The starting design is a 73-residue helical minibinder modelled against an esterase family protein from Hoyosellaceae. Every structure here is computed, and every verdict on binding is a prediction from a modelled interface, never a measurement.

Target sequence: MASPSTASIAREDQISDAQTDIYISSPAMQRTILVHVLHPSHSAPRPSFYLLDGNEARYEQSDWIAKTSIVEFASTKNVNVVLPAGGEGSHYTDWQQTDPKFGVYKWETFLAEELPPIIDARFNGNGRNAIGGTSMGGQAAFTLATRNPELFRGAIGISACPLVAPEPYQNSVRAGIASRGGDATNMWGPRDAPGWFEHDPAQNLDALRGKPIYLYAGSGAPGIYETQVDDAQETVTVGGPIEAAALVCSTDFAARLIDEGIIPTVDFRSSGTHSWPYWNDAIRSAWPTVEAAVGGP

Starting binder: SMFKEFVEKLNDEQKEIFEEARDKARKFKNGELPYEEYGKYLVELQERLGKYPPDFAFNVYFAQILIVKGLID

The binder's fourth helix supplies most of the interface. F58 lies among target residues P168, Y169, S172, A245 and C249, while F62 meets target N171, S172 and A175. Binder Y61 and I65 share the target's P241, and the third helix adds contacts from Y35, Y38, L42, V43 and Q46. Each step mutates the current lead, initially this design, and all mutations are in the binder.

If we introduce L66A, does predicted binding go down? Yes, it drops sharply. Neither leucine nor alanine at this fourth-helix position keeps steady contact with the target, so the interface offers no explanation. The larger side chain may support the binder's own fold.

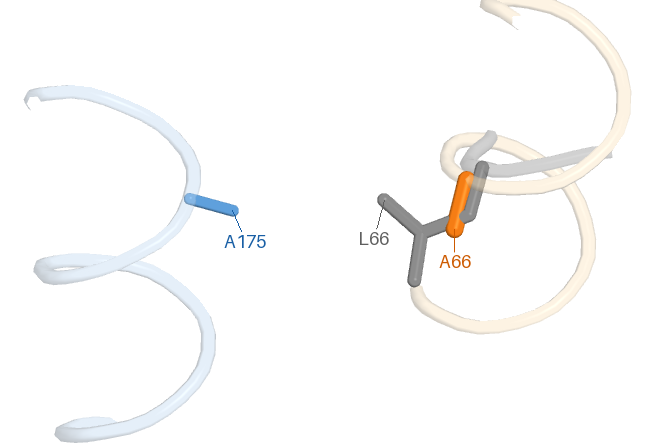
L66A near target A175, with the old side chain gray, the new one orange and the target's residues blue. The close-ups each come from a single predicted structure, whose polar contacts are dashed; the text follows the consensus of the predictions, so the two can differ.

What is the net effect on predicted binding when the current lead takes L42Q? A large loss. Leucine rests against target P241 from the third helix, whereas glutamine only grazes it. A polar amide is probably a poor partner for proline's nonpolar ring.

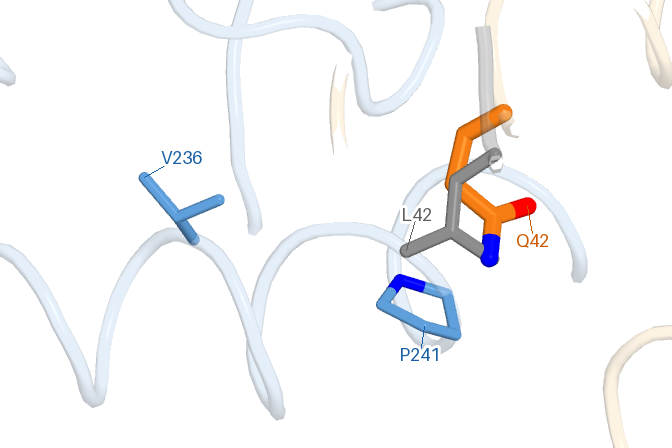
L42Q with target V236 and P241.

Hypothetically, would P54M make the binder worse or better? Much worse, the prediction says. Proline, early in the fourth helix, touches target D252. Methionine keeps that contact and reaches T251 too, so extra reach is no help here. Proline's rigid backbone may be what matters.

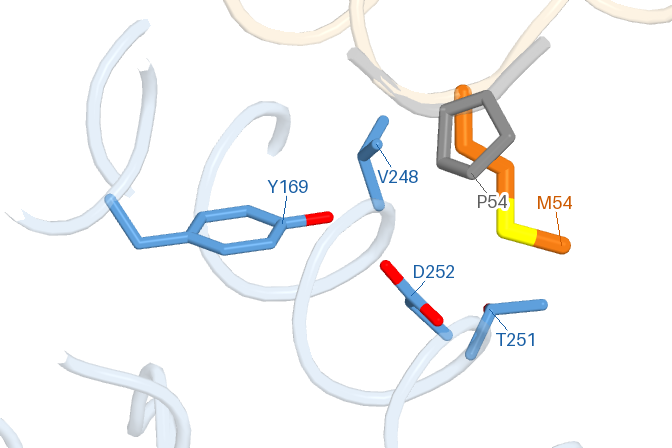
P54M with target Y169, V248, T251 and D252.

True or false: F58M+N59R+F62L strengthens predicted binding. False; it gets far weaker. The variant cannot be placed reliably on the target, so its contacts are unknown. Losing both aromatic rings over the target helix around S172 is a plausible cause, though the arginine replacing N59, which skims target E167 and P168, could also contribute.

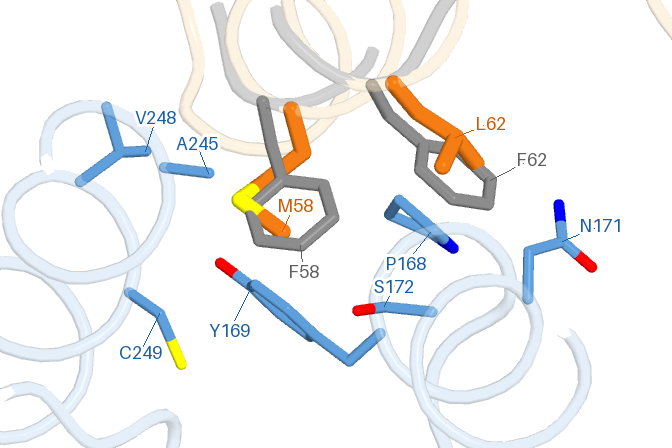
F58M and F62L with target residues including P168, Y169, N171 and S172.

What is the expected outcome of Y35L+Y38L+P54M? Greatly diminished binding. Both tyrosines lie against target T237. L35 trades that contact for V236, L38 hardly reaches T237, and binder D55 loses target P168. Since P54M is so costly alone, the leucines cannot be judged separately.

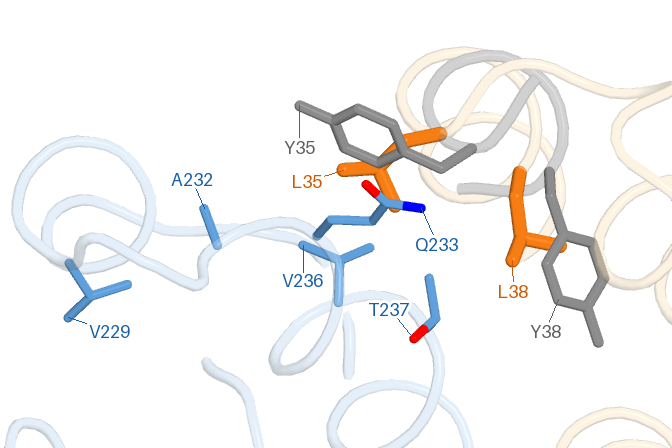
Y35L and Y38L with target V229, A232, Q233, V236 and T237.

Suppose we introduce L71M: does predicted binding fall? No, it goes up, and this variant becomes the current lead. Leucine in the binder's closing loop has no steady target contact, while methionine brushes target A175. Its flexible side chain may suit that small nonpolar patch, though so light a touch explains little. Contacts elsewhere shift too: binder Y35 now meets target P222, E226 and V236, and Y38 meets P241.

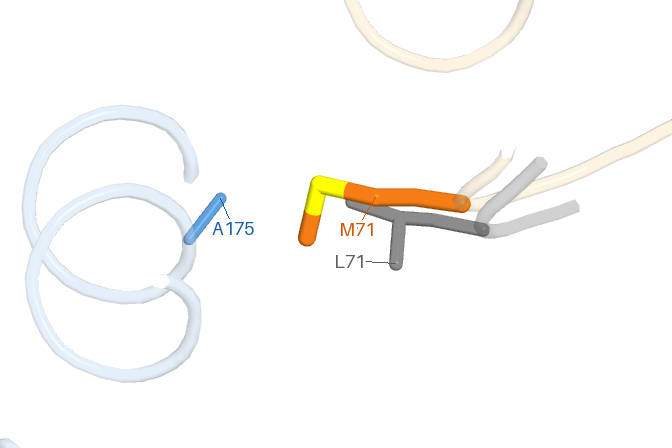
L71M with target A175.

What net effect does Y35I+Q46R+I65V have on predicted binding? Essentially none, so the current lead stays. I35 retains only target P222. Where glutamine makes glancing contacts, R46 lies against target L247 and hydrogen-bonds to T251. V65 meets target P241 and I242 just as isoleucine does. Gains and losses may cancel.

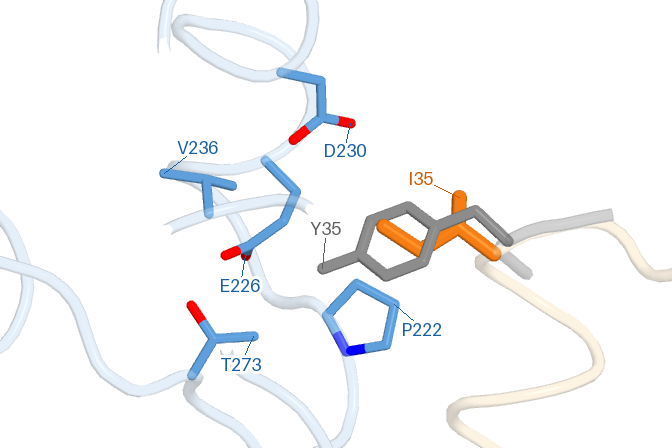
Y35I with target residues including P222, E226 and V236.

Would P54I leave the binder worse off or better? Far worse, by prediction. Isoleucine keeps target D252 and adds V248, a seemingly good nonpolar match. As with methionine, the added contact apparently cannot make up for losing proline.

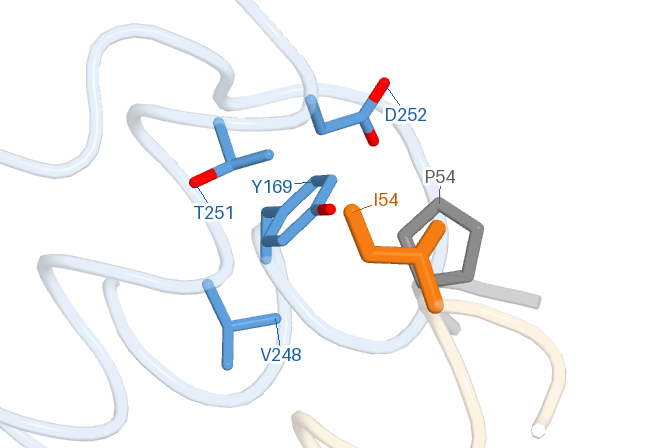
P54I with target Y169, V248, T251 and D252.

True or false: Y38D+F58T+F62Y improves predicted binding. False; it weakens greatly. D38 hydrogen-bonds to target T237 and Y62 to the backbone of target N171. However, small T58 keeps only P168 and Y169 of phenylalanine's broad footprint, binder positions 38 and 42 leave target P241, and F28 leaves T237. The new hydrogen bonds probably cannot repay so much lost packing, though no single mutation can be blamed.

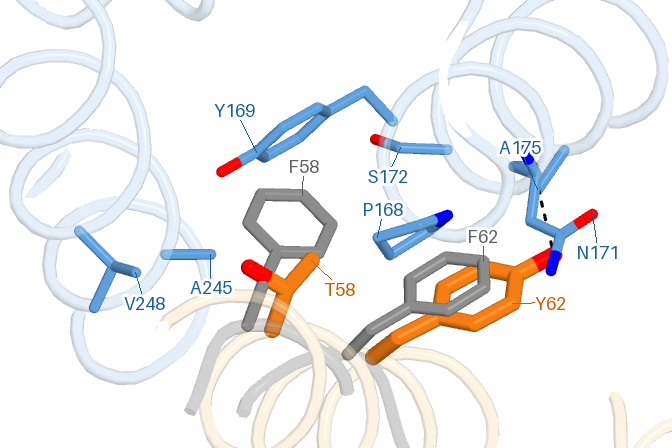
F58T and F62Y with target residues including P168, Y169, N171, S172 and A245.

What should we expect from V43T? Much poorer predicted binding. Valine on the third helix sits against A221 in a target loop, and threonine scarcely touches it. The two are nearly the same shape, so the likely trouble is a hydroxyl where a methyl belongs.

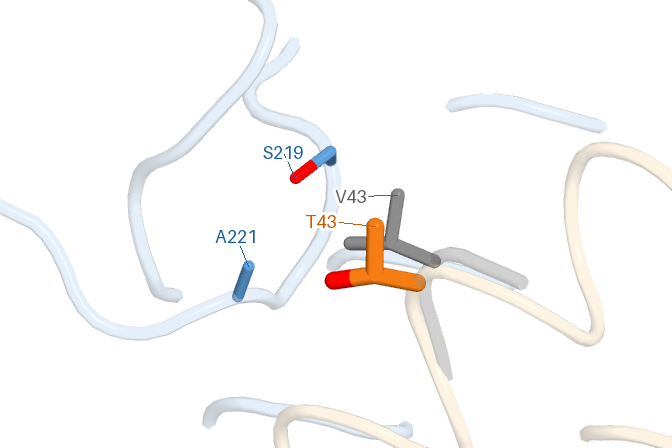
V43T with target S219 and A221.

If we introduce P54E+N59R+K69E, does predicted binding go down? Yes, steeply, and no dependable placement on the target emerges. In the current lead, N59 and K69 only skim target P168 and I242, respectively. Removing the proline may be enough, and a glutamate there could also be repelled by target D252.

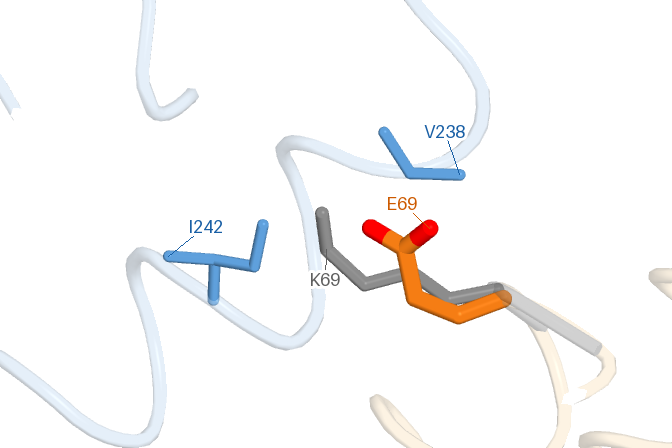
K69E with target V238 and I242, the variant laid onto the earlier design's pose.

What is the net effect of giving the current lead P54S? A large predicted loss. Serine still touches target D252. A small polar residue thus fares poorly just as larger nonpolar ones do, which suggests that proline's shaping of the backbone counts for more than side-chain size.

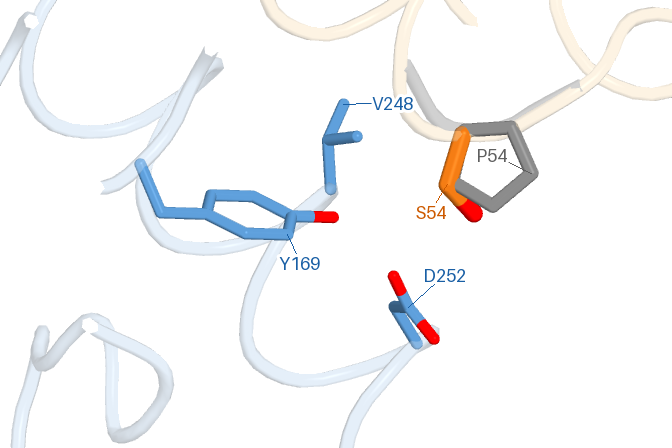
P54S with target Y169, V248 and D252.

Hypothetically, would K9R+G39A+Q46R make binding worse or better? Better, as predicted, and all three mutations join L71M in the current lead. On the first helix, lysine has no steady target contact, but R9 forms a salt bridge with target E167. R46 lies along target G220 and A221 and hydrogen-bonds to the backbone of G220. Position 39 shifts its light touch from target A221 and P222 to V236. Binder Y35 gains target T237 and K69 gains V238, while V43 loses A221. Arginine's reach plausibly helps, but the credit belongs to the set.

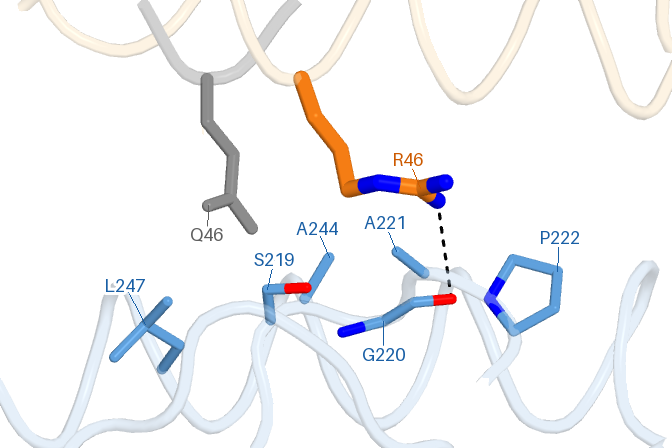
Q46R with target residues including S219, G220, A221 and P222.

True or false: Y35F+L42F+Y61L strengthens predicted binding. False; it gets weaker. F35 keeps the tyrosine's contacts, and F42 spreads beyond target P241 to G220, G240 and A244. But L61 loses target P241 and V248, R46 loses its hydrogen bond, and M71 leaves target A175. Leucine may be too small at 61, or phenylalanine too bulky at 42.

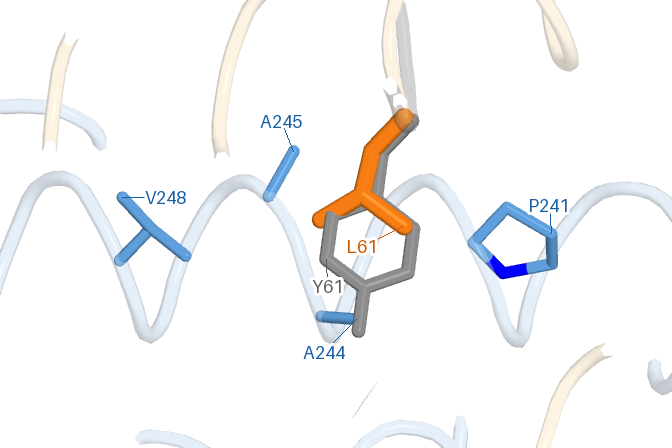
Y61L with target P241, A244, A245 and V248.

What is the expected outcome of A57M? Probably unchanged binding, so the current lead keeps alanine. Either residue meets target V248 from the fourth helix. The longer side chain appears to fit without finding a new partner.

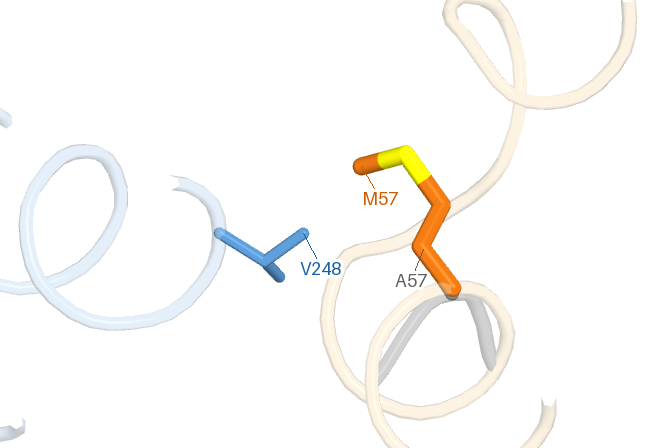
A57M with target V248.

With R46Q+Y61W+I65F, does predicted binding drop? No, it holds about steady, and the current lead stays. Q46 hydrogen-bonds to the backbone of target S219 instead of G220. W61 keeps target P241, A244 and A245 but loses V248, while F65 keeps I242 and exchanges P241 for V238. These substitutes seem to do much the same work, so arginine at 46 may be dispensable.

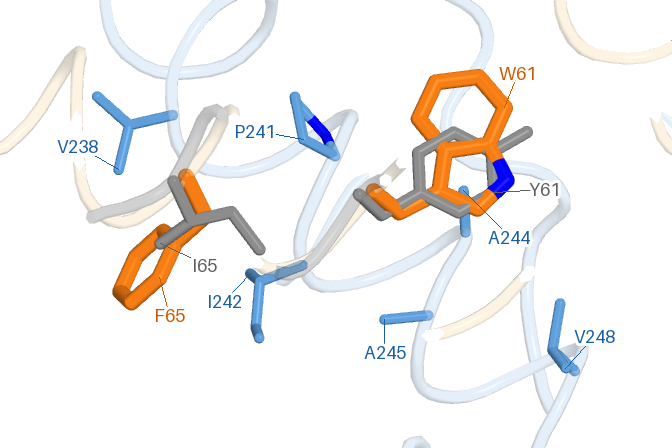
Y61W and I65F with target V238, P241, I242, A244, A245 and V248.

What is the net effect of Y35L alone? A loss in predicted binding. Leucine keeps target Q233 and T237 but lets go of V236, and binder R46 loses its hydrogen bond to target G220. The broader tyrosine may cover this helix better and help seat the neighbouring contacts.

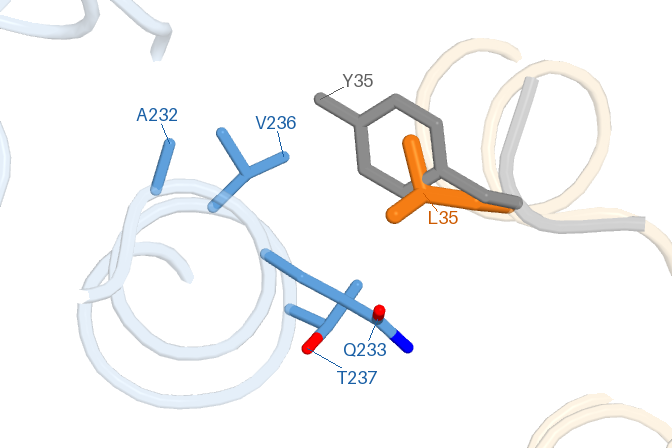
Y35L with target A232, Q233, V236 and T237.

The best design overall is the current lead, carrying K9R+G39A+Q46R+L71M. It is predicted to bind far better than the start, with a confidently modelled interface.

Final binder: SMFKEFVERLNDEQKEIFEEARDKARKFKNGELPYEEYAKYLVELRERLGKYPPDFAFNVYFAQILIVKGMID

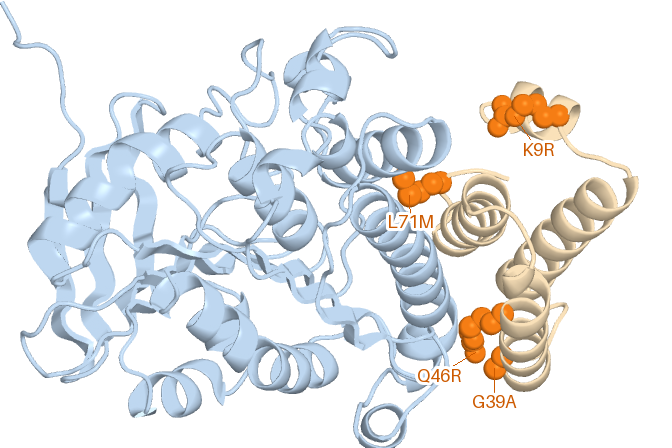
The final complex, with the target pale blue, the binder pale orange and side chains that differ from the start as orange spheres.

For this target, the predictions favor a broad, mostly nonpolar binder face. Aromatics at binder positions 58, 61 and 62 cover the target helices around S172 and A245, although their importance is inferred from combined mutations. Leucine at 42 and a nonpolar residue at 65 meet target P241, and tyrosine at 35 covers target Q233, V236 and T237. At the edges, the predictions favor methionine at 71 beside target A175 and, as a set with A39, arginines at 9 and 46 facing target E167 and the G220 backbone. Position 57 tolerates alanine or methionine.

The predictions argue against polar residues at 42 or 43, trimming the aromatics, shrinking L66 and replacing P54. An added contact or hydrogen bond is no guarantee of better predicted binding.